# A minibinder at the strands and loops of an RNase A-like domain

A histidine on one strand of the target lies within reach of two binder helices, with a valine, a methionine and a proline contributing to the surface nearby. The target is an RNase A-like domain-containing protein from Pseudomonadales, and the minibinder has 65 residues. All structures and binding effects described here are computed, not measured.

Target sequence: MLRTPLERHGPDVTDTYLKDRVVTELADKGRTGLRTAFNDRAQMESAISKTFAIRKQEIDAWITSNPKAGVPKAFESDPGLENLGRGFEVLTSGGPVVEIKKSMPKVSLVLMPDGKGGYLIHTAHPL

Starting binder: SIFLDESEFIRAWIEVMEDAVKEGLPDKDILKLGEKFEEAYDDDPDAFDEAMEMYEELMKEREEE

This is the structural model for those sequences.
Amino acid sequence: MLRTPLERHGPDVTDTYLKDRVVTELADKGRTGLRTAFNDRAQMESAISKTFAIRKQEIDAWITSNPKAGVPKAFESDPGLENLGRGFEVLTSGGPVVEIKKSMPKVSLVLMPDGKGGYLIHTAHPL
Amino acid sequence: SIFLDESEFIRAWIEVMEDAVKEGLPDKDILKLGEKFEEAYDDDPDAFDEAMEMYEELMKEREEE
């Protein structure tokens, strides 16, 4: 199912990795935002598979439109698996890095067309 | 430099690429720009600014033609 490694959002990334990304990429630069990863590989694979099923008609229409290579498309779904992810965030500029407390029940699936009628999974993340 | 969370990075990337298509940039330039954004996504957030600079230059060159 998954053909592209998910180095940034896969279930094997560490909390230290996510915190370090928030610190260096957001907090140290005075920005707000978050960095997340899936909790579990089986859950991640199920969520992605369900997103393909849920958004099948839209994905089929998108690829049939012959999208240009280099122009990705995001497809979002709630696969009904409750909280899919974990992560850290900075809620206010100059504020502390904190653990995300809210549930992340959705997945964003990012597909990259090859310009020849095909595509591949570029990345996916919980939200 | 602009620093986005990953959701924001991907949204901005898609918006820029869709704008490039709408504005009629040649396919070669669209592919190069997409590769630059993909490289930026893989490397680090500071590379996002480099991709945006490439986009801005491509748009300027088009306007001057």

Each mutant is made from, and compared with, the baseline, meaning the best design so far.

## The N-terminal loop and first helix

Carrying F3E/E6S/I14F, the binder is predicted to be far weaker than the baseline. Originally, loop residue F3 rests against target R31, E6 hydrogen-bonds to target H9, and I14 lies across target P72, K73 and A74. The mutant finds no reliable placement, and the mutations cannot be judged separately.

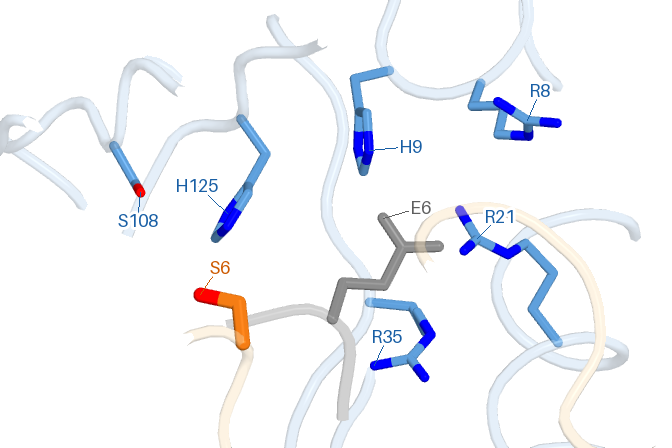
E6S near target R8, H9 and H125, with the old side chain gray, the new one orange and target residues blue. Dashes in these pictures mark polar contacts in a single prediction; the text goes by what most predictions agree on, which may be fewer bonds.

With M17G introduced, predicted affinity rises, and this mutant becomes the baseline. In the first helix, methionine leans on target V71, which glycine only grazes. Binder W13 gains a hydrogen bond to the backbone of target G70, although binder D46 loses its salt bridge to target K29. Removing bulk may let the helix settle better against the V71 loop.

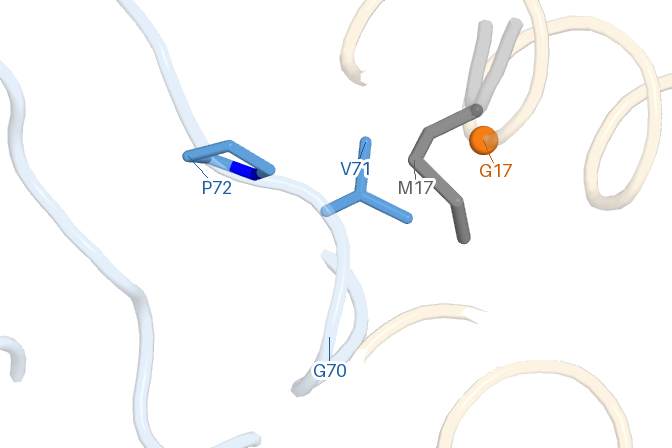
M17G beside target G70, V71 and P72.

Introducing L4G is expected to strengthen binding, and it is carried forward. This loop position keeps its backbone hydrogen bond to target R35 and adds one to the backbone of target L34. Glycine's flexibility plausibly helps the loop lie along that strand.

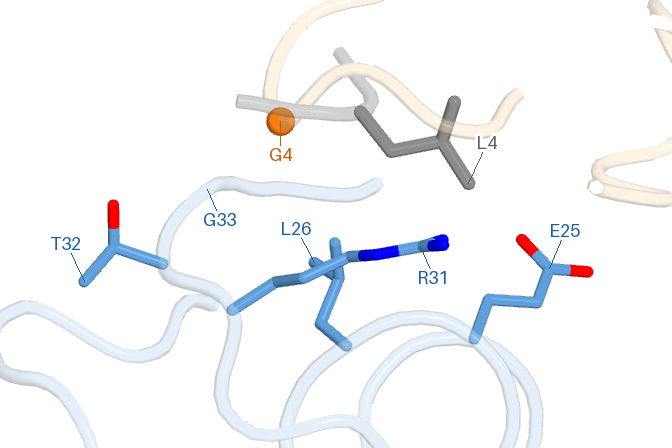
L4G near target R31, T32 and G33.

S7H/L31A leaves predicted binding about the same, so the baseline stands. Serine 7 skims target H125 and L127, and histidine only skims H125. On the second helix, alanine keeps just a trace of leucine's contact with target A69. Either both changes matter little or they offset each other.

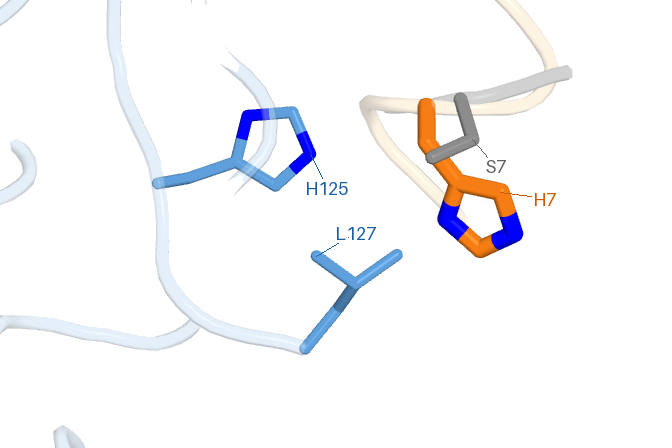
S7H beside target H125 and L127.

## The paired helices against the target's strands

Carrying W13M/Y41L, the binder is probably much weaker, and no convincing complex emerges. In the baseline, W13 covers target P72, M112 and H122 while bonding to G70. Y41, on the second helix, lies against target R8 and hydrogen-bonds to target T123. Both replacements give up a ring and a side-chain hydrogen-bond donor, and either could be responsible.

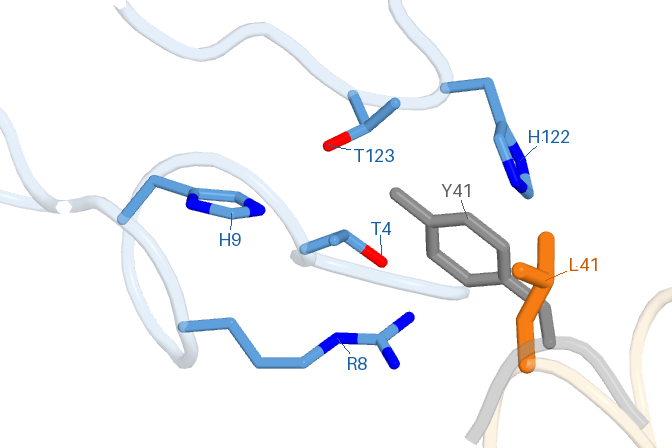
Y41L, laid onto the earlier pose, near target R8, H122 and T123.

With S1A/I14D introduced, computed affinity falls sharply and the binder has no dependable pose. S1 merely brushes target R31, whereas I14 sits against target P72 and K73. A charge on that largely nonpolar contact is the likelier cause, though it is not tested alone.

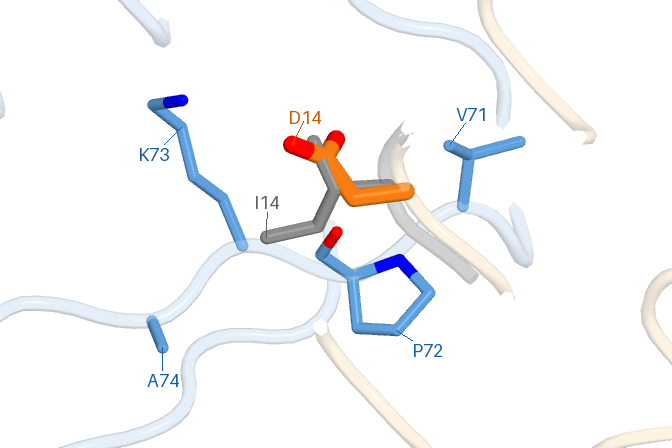
I14D beside target P72, K73 and A74.

Introducing I2H/S7H/Y41E is predicted to raise binding, giving a new baseline. Position 2 still only grazes target R31, but H7 now packs against target H125. E41 exchanges tyrosine's contacts with target R8 and T123 for packing and a hydrogen bond with target H122. Glutamate suits a histidine partner, yet no single mutation can be credited.

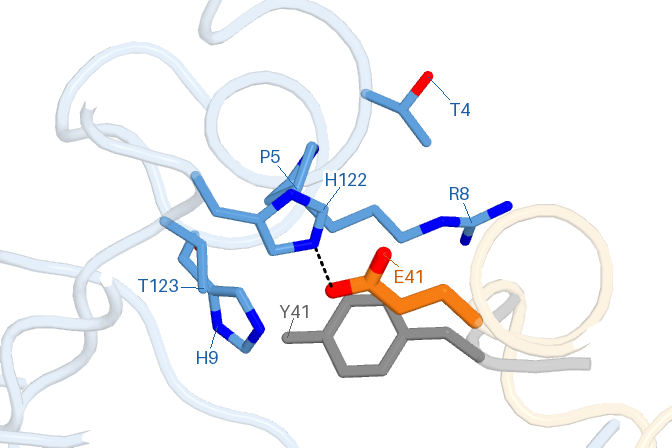
Y41E near target R8, H122 and T123.

## The K68 loop and the outlying helix

I30L makes little difference to modelled binding and is not kept. On the second helix, leucine rests against target K68 just as isoleucine does. Either aliphatic side chain appears to suit the hydrocarbon stem of the lysine.

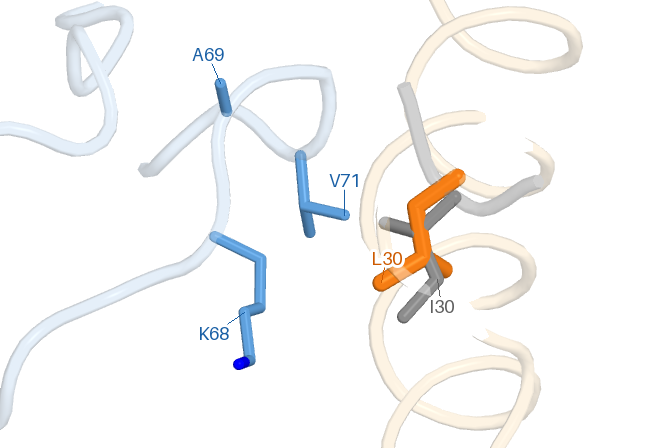
I30L beside target K68, A69 and V71.

Carrying M54L, the binder is probably no different from the baseline, which stays. Neither residue at this third-helix position has a lasting target contact. The backbone hydrogen bond between binder G4 and target L34 disappears without evident cost, so that bond may not fully explain the earlier gain from L4G.

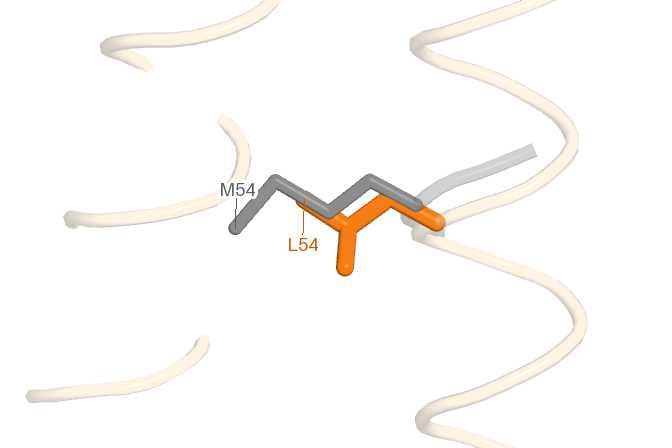
M54L, with no target residue close enough to be drawn.

With I14T/D27I/I30L introduced, predicted affinity drops steeply and no credible pose remains. Threonine puts a smaller, polar group where I14 meets target P72, K73 and A74. Isoleucine cannot form the salt bridge that D27, on the second helix, makes with target K68. Since I30L alone is tolerated, suspicion falls on these other mutations.

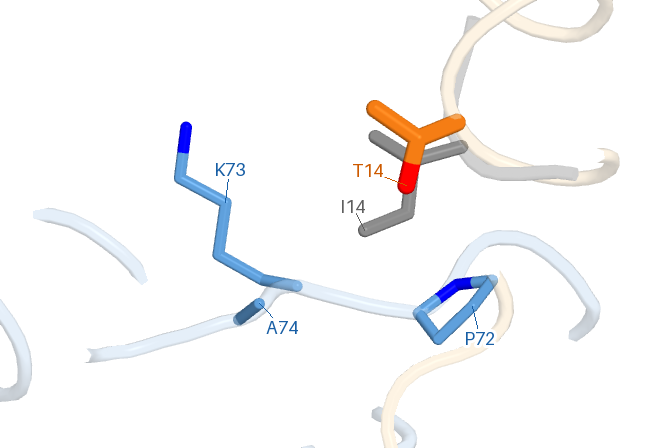
I14T, laid onto the earlier pose, beside target P72, K73 and A74.

Introducing D5G/I14G/D27Q is expected to weaken binding greatly, and the mutant has no well-defined placement. It removes the loop aspartate that hydrogen-bonds to the backbone of target L34, strips away the I14 side chain and neutralizes the partner of target K68. Every I14 substitution so far accompanies a large loss, though always alongside other mutations.

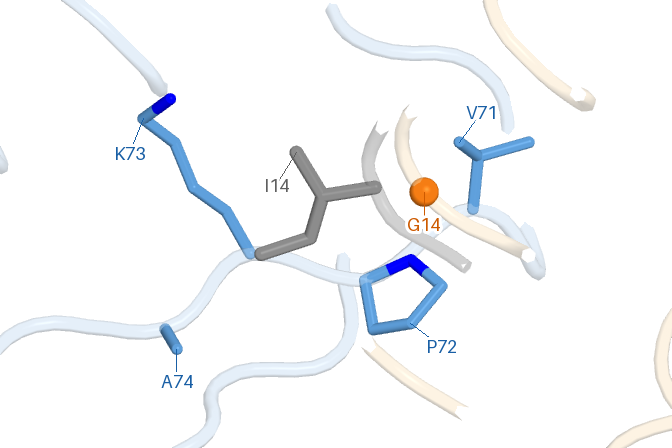
I14G beside target P72, K73 and A74.

## The surface around H122 and the first helix

E38M barely moves predicted binding, and the baseline is unchanged. Glutamate and methionine both lie against target H122 from the second helix. This suggests that the contact depends more on a long side chain than on charge.

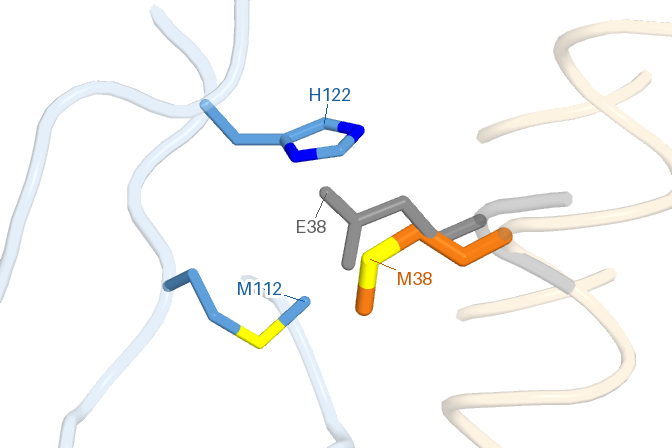
E38M beside target M112 and H122.

Carrying F3L/E41D, the binder is probably far weaker, and its pose shifts. F3 lightly touches target R35, while leucine has no steady contact. Aspartate loses E41's hold on target H122 and ends up near the like charge of target E25, and binder E6 loses its bonds to target H9 and R21. The shorter acid may fail to reach H122, although F3L could contribute.

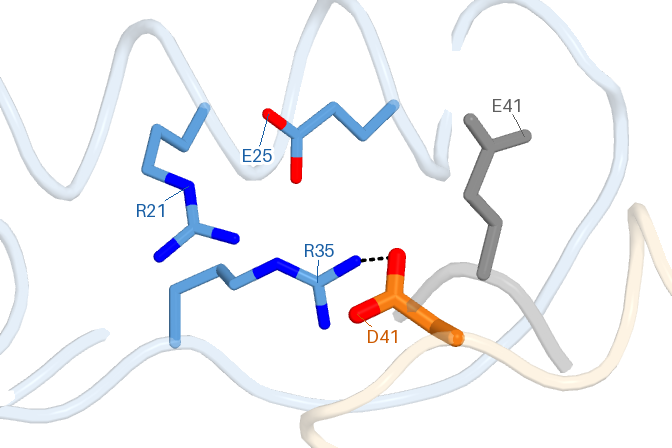
E41D, with the old binder laid onto the new pose, near target R21, E25 and R35.

With I10V/V21F introduced, computed affinity falls a long way, leaving no trustworthy pose. Both positions are on the first helix, where I10 meets target V110 and V21 meets target K68. Valine could leave a gap at the former, or phenylalanine could crowd the latter.

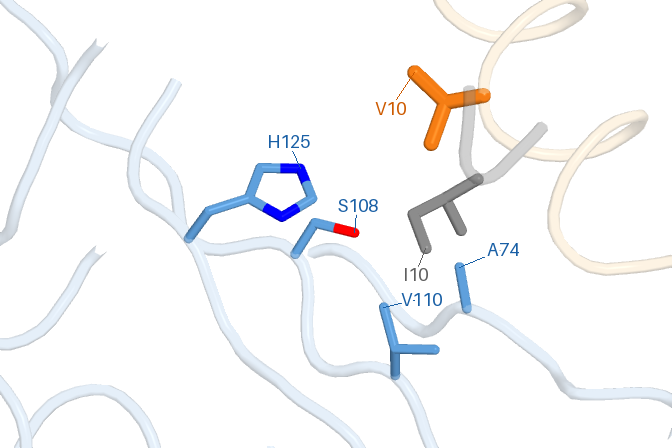
I10V, laid onto the earlier pose, near target A74, V110 and H125.

Introducing E41K is predicted to lower binding, so glutamate stays. Lysine still packs against and hydrogen-bonds to target H122, and the position gains a backbone hydrogen bond to target R8. Elsewhere, binder G4, E6 and H7 lose contacts with target L34, R21 and H125, respectively. Reaching H122 therefore seems insufficient, perhaps because a positive charge is poorly placed near R8.

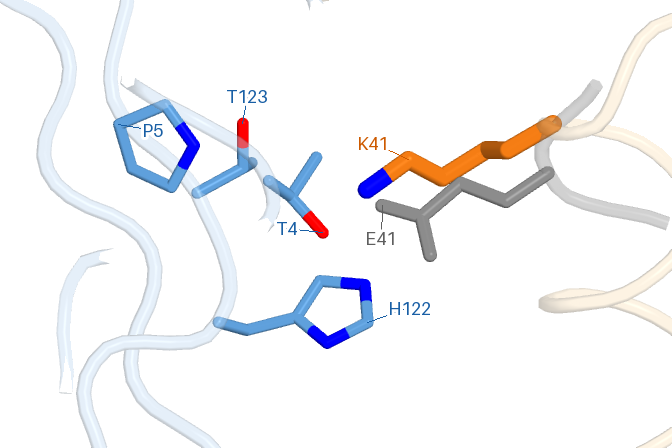
E41K near target H122 and T123.

R11N/A12F improves predicted binding and is adopted. Neither first-helix position has a steady target contact before or after, and the only interface change is the loss of the salt bridge between binder E6 and target R21. The contacts do not explain this gain.

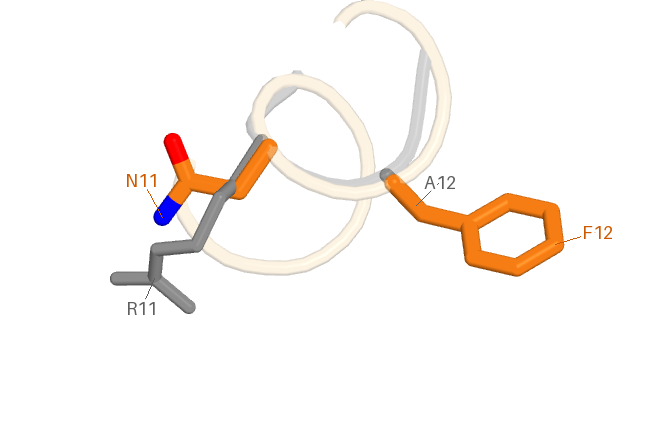
R11N/A12F, with no target residue close enough to be drawn.

## What the site asks of a binder

The best design carries I2H/L4G/S7H/R11N/A12F/M17G/Y41E. It is predicted to bind far better than the starting design, with a confidently modelled interface.

Final binder: SHFGDEHEFINFWIEVGEDAVKEGLPDKDILKLGEKFEEAEDDDPDAFDEAMEMYEELMKEREEE

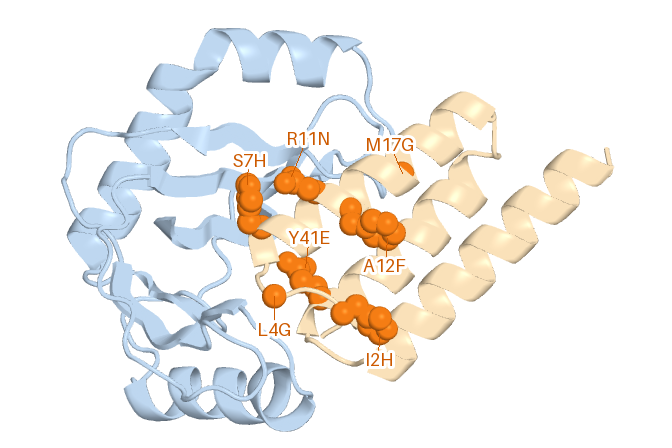
The final complex, with the target pale blue, the binder pale orange and side chains that differ from the start shown as orange spheres.

The predictions favor a hydrophobic face on the binder's first helix: I10 against target V110, W13 across target P72, M112 and H122, and I14 against target P72 and K73. Mutants that alter these residues all fare much worse, though each carries other changes too. Glycine is preferred over methionine at binder position 17, beside target V71, and over leucine at position 4, along target L34 and R35.

Around this core, the models favor complementary polar groups. Binder D27 pairs with target K68, supported by aliphatic residues at positions 21 and 30, while E6 and H7 meet target H9 and H125. In the final complex, binder E41 both hydrogen-bonds to target H122 and forms a salt bridge with target R8, which also pairs with binder E6 and D42. Positions 30, 38 and 54 tolerate the substitutions tried.

The predictions argue against lysine at binder position 41. Less certainly, they also disfavor shortening that acid, neutralizing D27, shrinking I10 or W13, enlarging V21, and placing a polar, tiny or aromatic residue at position 14.